The target is the hydroxyphenylacetyl-CoA thioesterase PaaI from Candidatus Verstraetearchaeota.

Target sequence: MFRDEPYNDMQELLSKDRIASVFGIRMLECSPGKCRMEMVVDERMLNAYGSCHGSAIFALADVAFAVSCNSSGVKSVALSMNINYRRPVRGGDRLVAEAKEESGGSTTALYRIRITNSEGKLVALADGLAYRIRG

Starting nanobody, numbered sequentially along the chain: QVQLVESGGGLVQAGGSLRLSCAASRSIAGVNFIGWYRQAPGKQRELVADISKGGRIYYADSVKGRFTIARDNAKNTAYLQMNSLKPEDTAVYYCNAYEYTKGAISLWGQGTQVTVSS

Every structure and binding outcome here comes from computation, and nothing has been measured.

## Candidate 1: Tyr98Ile/Tyr100Glu

In the starting nanobody, our first template, CDR3 residues Tyr98 and Tyr100 both rest on target Gly24, and Tyr100 also meets target Phe23. Should Tyr98Ile/Tyr100Glu go into affinity maturation?

No; predicted binding falls sharply, and no reliable pose emerges. Removing both rings probably strips away flat surfaces suited to lying against glycine.

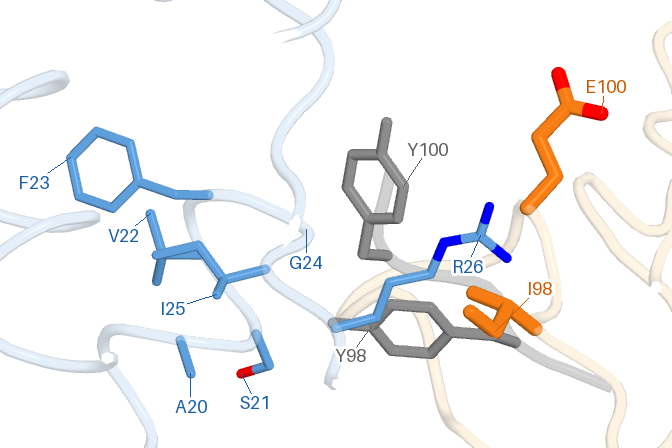
Tyr98Ile/Tyr100Glu overlaid on the template's pose near target Phe23 and Gly24, with old side chains gray, new ones orange and target residues blue. Throughout, dashed lines are the polar contacts of just the one model drawn; some don't hold up in repeat predictions, and the text doesn't count them.

## Candidate 2: Arg56Thr/Glu99Arg

Arg56 in CDR2 sits near the target's similarly charged Arg94, while Glu99 in CDR3 has no stable partner. Is Arg56Thr/Glu99Arg likely to help or hurt?

It should help, by prediction, and becomes the template. Neither new residue makes a lasting contact, but Tyr98 gains a hydrogen bond to the target's Gly24 backbone and packing against its Arg26. Tyr100 trades target Phe23 for Val40, and framework Arg45 loses its salt bridge to target Asp9. Relieved repulsion may contribute, though neither mutation is tested alone.

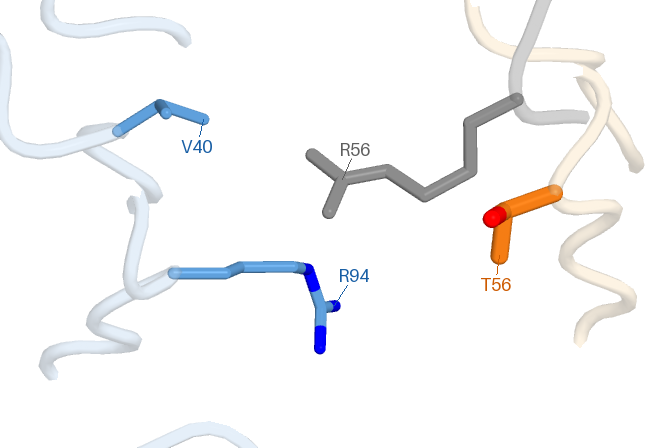
Arg56Thr beside target Val40 and Arg94.

## Candidate 3: Phe33Tyr/Tyr100Leu/Ala104Asn

Phe33 in CDR1 lies against target Arg26 and Val40, and Tyr100 also meets that valine. Ala104 in CDR3 pairs its backbone with target Ser21. True or false: Phe33Tyr/Tyr100Leu/Ala104Asn would favor binding.

False; it is predicted to disfavor binding strongly. With three contact sites altered and no dependable pose, the cause cannot be singled out.

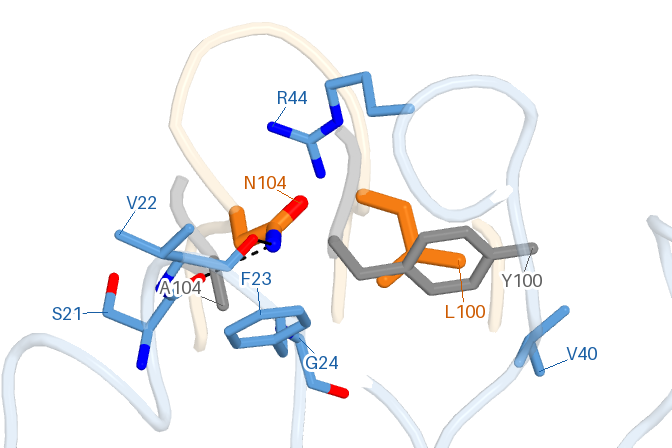
Ala104Asn and Tyr100Leu near target Ser21 and Val40.

## Candidate 4: Thr56Arg/Ala104Tyr

Thr56 has no regular partner, and Ala104 hydrogen-bonds to target Ser21. Suppose we swap in Thr56Arg/Ala104Tyr: is that an upgrade?

No, a large predicted downgrade. Arg56 again approaches target Arg94, and Tyr104 holds no lasting contact. Renewed repulsion and the lost Ser21 anchor may both matter in this template.

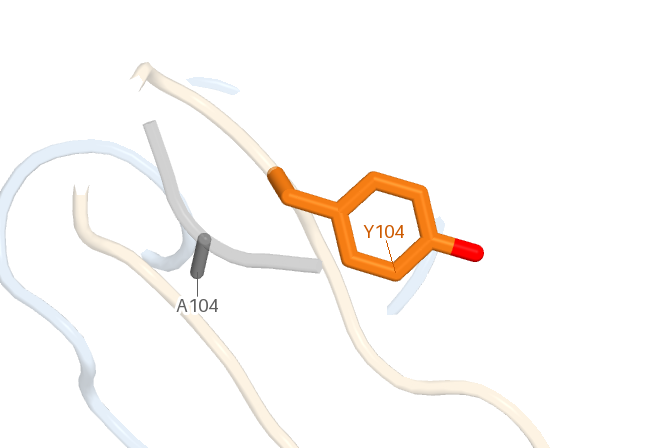
Ala104Tyr, with the old binder overlaid on the new pose and no target residue close enough to draw.

## Candidate 5: Asp50Glu/Tyr58Phe

In CDR2, Asp50 forms a salt bridge with target Arg26, and Tyr58 grazes target Arg36. What outcome is expected from Asp50Glu/Tyr58Phe?

Binding is likely much impaired in the model. Glu50 bridges to target Arg26 and Arg94 but also nears the target's negative Glu38. Phe58 leans on that same Arg94, and Tyr98 loses its hydrogen bond to target Gly24. The longer acid may fit this mix of charges poorly despite its extra bridge.

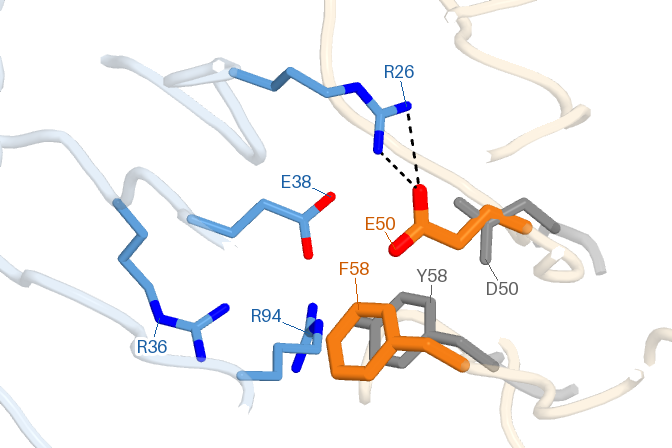
Asp50Glu/Tyr58Phe among target Arg26, Arg36, Glu38 and Arg94.

## Candidate 6: Tyr98Glu/Tyr100Asp/Lys102Tyr

Tyr98 covers target Gly24 and Arg26 and hydrogen-bonds to the target backbone at Gly24 and Ile25. Tyr100 meets target Val40, and Lys102 in CDR3 brushes target Arg44. Should we be hopeful or worried about Tyr98Glu/Tyr100Asp/Lys102Tyr?

Worried; binding is predicted to worsen greatly, with no credible pose. Acids probably cannot replace the rings' packing, even with target arginines nearby.

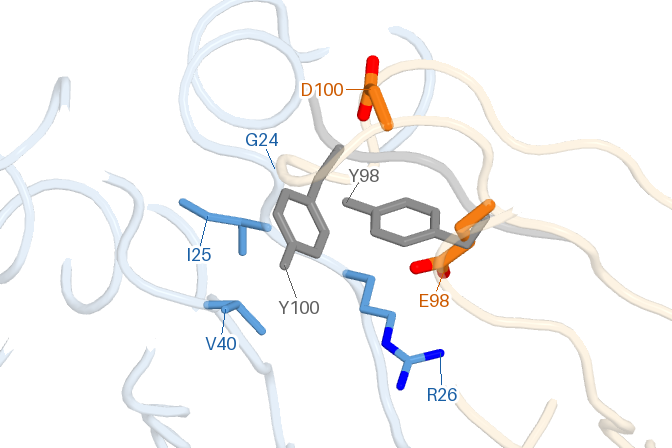
Tyr98Glu and Tyr100Asp overlaid on the template's pose near target Gly24, Ile25, Arg26 and Val40.

## Candidate 7: Tyr58Gln

Tyr58 makes only glancing contact with target Arg36. Does Tyr58Gln belong in the next round?

Yes; it boosts predicted binding and joins the template. Gln58 hydrogen-bonds to target Glu38 and Arg94. Its neutral amide both donates and accepts hydrogen bonds, which likely suits these oppositely charged neighbors.

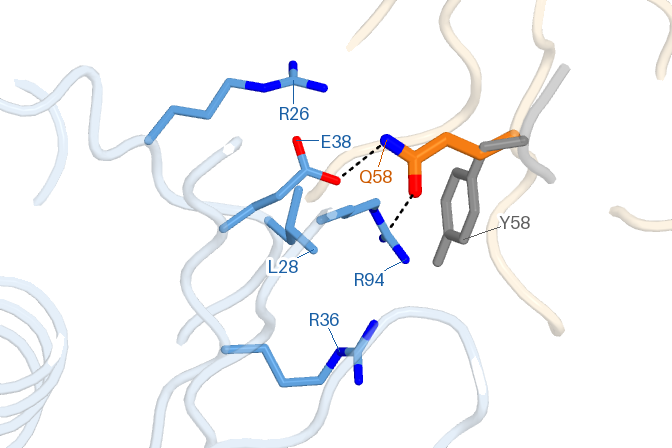
Tyr58Gln near target Arg36, Glu38 and Arg94.

## Candidate 8: Tyr98His/Thr101Trp

Tyr98 lies on target Gly24 and Arg26, hydrogen-bonding to the glycine's backbone. Thr101 in CDR3 just reaches target Arg44. Would Tyr98His/Thr101Trp help or harm the interaction?

It is predicted to do considerable harm. Trp101 gains hydrogen bonds to target Val22 and Asp42 and packs broadly around them, but His98 keeps only target Arg26. Framework Glu46 also slips off target Glu29. The new contacts apparently cannot make up for losing the hold on Gly24.

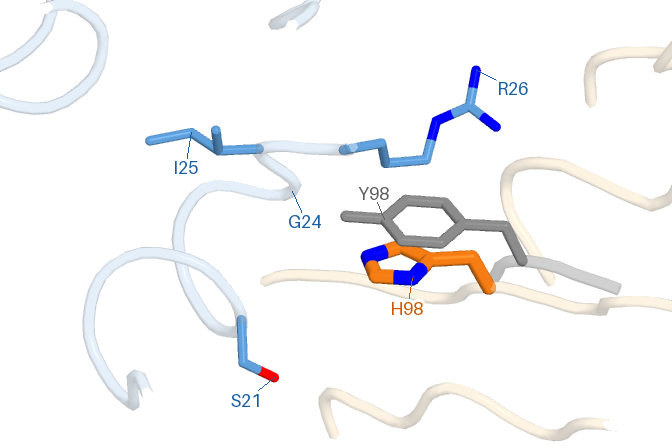
Tyr98His near target Gly24, Ile25 and Arg26.

## Candidate 9: Tyr100Asp/Gly103Tyr/Ala104Gln

Tyr100 now skims target Gly24 and Arg44. Gly103 in CDR3 skims target Ser21, to which Ala104 hydrogen-bonds. True or false: Tyr100Asp/Gly103Tyr/Ala104Gln would strengthen binding.

False; predicted binding weakens. Gln104 preserves the Ser21 bonds and reaches target Gly24, while Tyr103 meets target Val22. However, Asp100 finds no partner and Tyr98 loses its hydrogen bond to target Gly24, perhaps because the loop shifts.

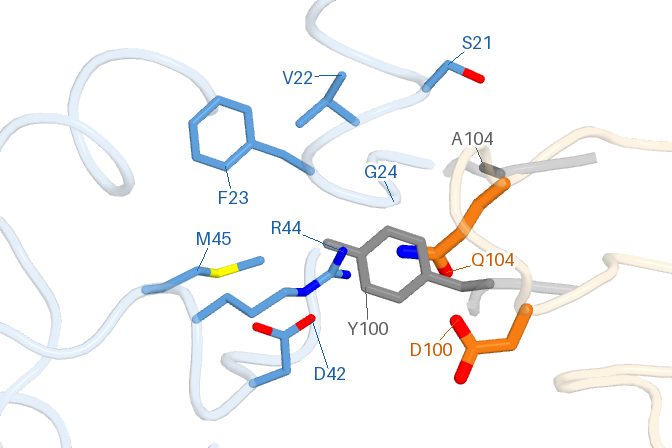
Ala104Gln and Tyr100Asp near target Ser21, Gly24 and Arg44.

## Candidate 10: Thr56Arg/Lys102Gly/Ala104Tyr

Thr56 remains unpartnered, Lys102 brushes target Arg44, and Ala104 holds target Ser21. Would Thr56Arg/Lys102Gly/Ala104Tyr be an upgrade?

Yes, a predicted upgrade, and the new template. Tyr104 keeps the Ser21 bonds, packs against target Phe23 and Gly24, and hydrogen-bonds to target Asp42. Arg56, though still near target Arg94, forms a salt bridge with target Glu38. Gly102 makes no lasting contact.

Candidate 4 had the same arginine and tyrosine without Gln58 or Gly102, so context matters. Gln58 may organize the charged patch, or glycine may let CDR3 seat the ring.

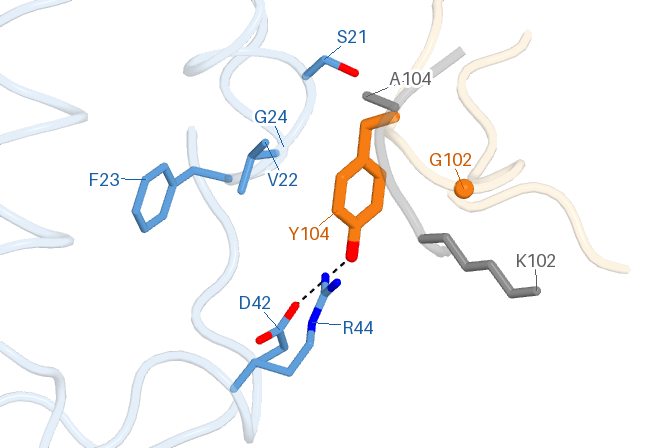
Ala104Tyr and Lys102Gly near target Ser21, Phe23, Gly24, Asp42 and Arg44.

## Candidate 11: Asp50Gln/Gly103Leu/Tyr104Phe

Asp50 bridges to target Arg26, Gly103 skims target Ser21, and Tyr104 spans target Ser21, Phe23, Gly24 and Asp42. How is Asp50Gln/Gly103Leu/Tyr104Phe expected to compare with the template?

Predicted binding is severely impaired, and the pose is uncertain. The mutations remove a charge, a flexible glycine and the hydroxyl that presumably binds target Asp42; any could be responsible.

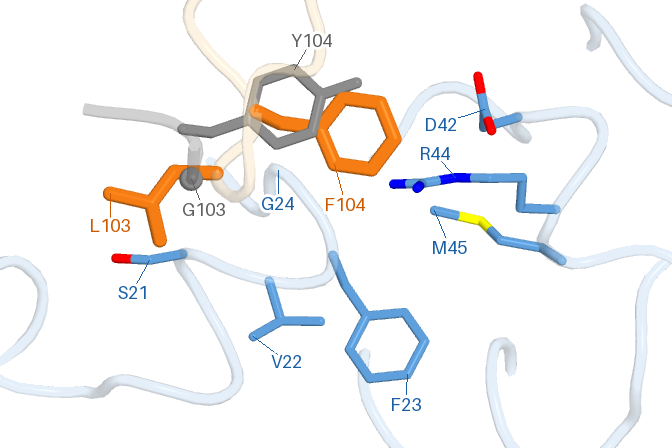
Tyr104Phe and Gly103Leu near target Ser21, Phe23 and Asp42.

## Candidate 12: Phe33Leu

Phe33 rests against target Arg26. Is Phe33Leu cause for hope or concern?

Concern; predicted binding drops steeply, leaving no trustworthy pose. Leucine is hydrophobic too, so the loss suggests that the arginine favors a broad aromatic face.

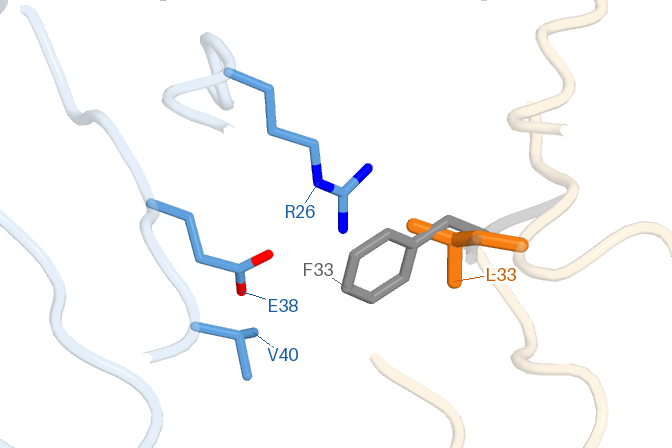
Phe33Leu overlaid on the template's pose near target Arg26, Glu38 and Val40.

## Candidate 13: Tyr98Trp/Tyr100Ser

Tyr98 covers target Gly24 and Arg26 and hydrogen-bonds to the target's Ile25 backbone. Tyr100 now hydrogen-bonds to target Arg44. Should Tyr98Trp/Tyr100Ser go forward?

No; it badly undermines predicted binding. Neither new residue keeps a stable contact, and Gln58 loses its bond to target Arg94. Tryptophan may be too bulky for its site, or serine too short.

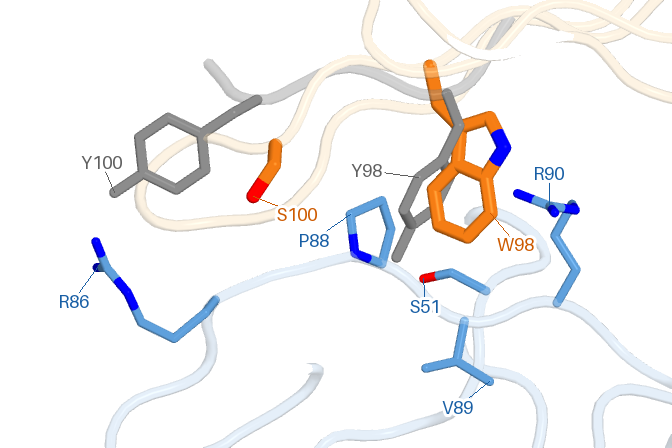
Tyr98Trp/Tyr100Ser near target Arg86, Pro88 and Arg90, with the old binder overlaid on the new pose.

## Candidate 14: Phe33Tyr/Tyr98Val

Phe33 and Tyr98 both touch target Arg26, with Tyr98 also holding target Gly24 and Ile25. Is Phe33Tyr/Tyr98Val likely to help or hurt?

It likely hurts a great deal, as modelled. Tyr33 retains Arg26, but Val98 loses hold of the target. Gln58's bond to target Arg94 and Tyr104's bonds to target Ser21 also disappear. The short valine is the likelier cause, though it is not tested alone.

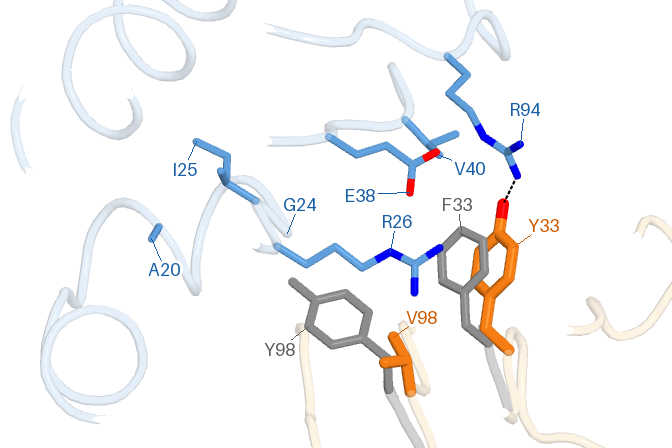
Phe33Tyr/Tyr98Val near target Gly24, Ile25 and Arg26.

## Candidate 15: Asp50Ser/Tyr98Phe/Gly103Ser

Asp50 pairs with target Arg26, Tyr98 hydrogen-bonds to the target's Ile25 backbone, and Gly103 lies beside target Ser21. True or false: Asp50Ser/Tyr98Phe/Gly103Ser would favor binding.

False; predicted binding is far poorer, without a settled pose. The salt bridge and tyrosine hydroxyl go together, so the value of the hydroxyl alone remains open.

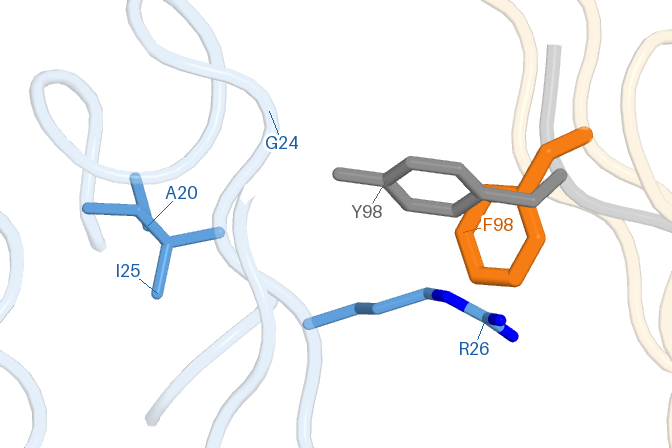
Tyr98Phe overlaid on the template's pose near target Gly24, Ile25 and Arg26.

## Candidate 16: Tyr98Arg

Tyr98 lies across target Gly24, Ile25 and Arg26. Would swapping in Tyr98Arg be an upgrade?

No, a major predicted downgrade, with no convincing pose. This lone mutation removes the ring and puts a positive charge beside target Arg26, both plausibly costly.

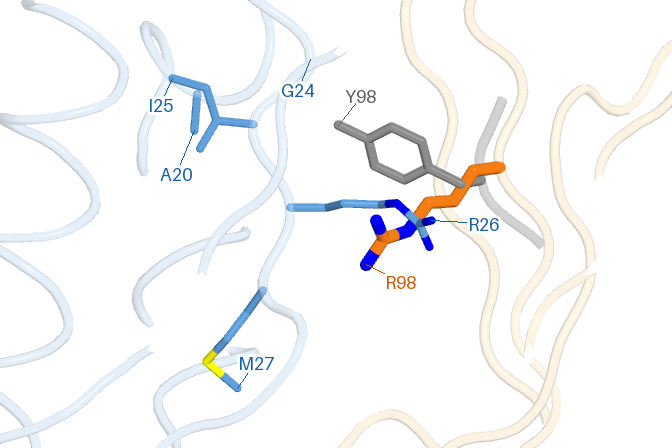
Tyr98Arg overlaid on the template's pose near target Gly24, Ile25 and Arg26.

## What the predictions favor

Candidate 10 is the best design overall, with a confidently modelled interface and far better predicted binding than the start. It carries Tyr58Gln/Glu99Arg/Lys102Gly/Ala104Tyr, with Arg56 restored.

Final sequence: QVQLVESGGGLVQAGGSLRLSCAASRSIAGVNFIGWYRQAPGKQRELVADISKGGRIQYADSVKGRFTIARDNAKNTAYLQMNSLKPEDTAVYYCNAYRYTGGYISLWGQGTQVTVSS

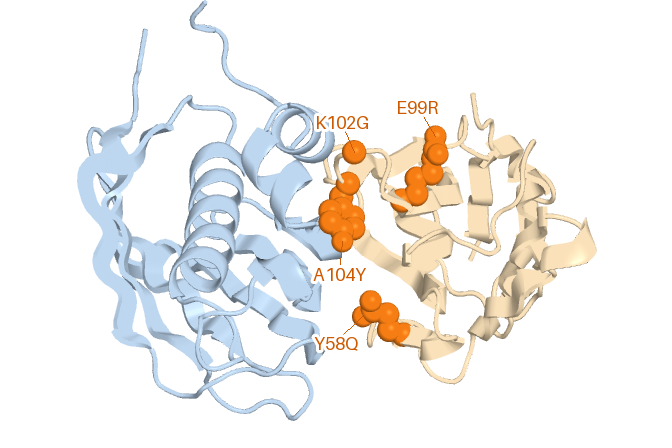
The final complex, with the target pale blue, the binder pale orange and side chains that differ from the start as orange spheres.

Around target Gly24, Ile25 and Arg26, the predictions favor an aromatic ring at binder position 33, a short acid at 50, and a tyrosine at 98 that both packs and hydrogen-bonds. Single mutations support Phe33 and Tyr98, while the case for Asp50 rests on combinations.

Target Glu38 and Arg94 suit the neutral amide of binder Gln58. In designs with Gln58 and Gly102, the binder also benefits from the pairing of Arg56 and Tyr104, the latter linking target Ser21 to Asp42. Binder Tyr100 reaches target Arg44, and every candidate replacing it fares worse, though always alongside other mutations.

The framework supplies contacts that are never directly tested. Binder Tyr37, Gln44 and Leu47 hydrogen-bond to the target backbone at Met27, Asn8 and Met10, and Leu28, respectively, while Arg45 and Trp108 rest on target Gln11.

The predictions argue against removing the binder's rings at 33, 98 and 100, altering Asp50, or adding contacts at the expense of the hold on target Ser21 and Gly24.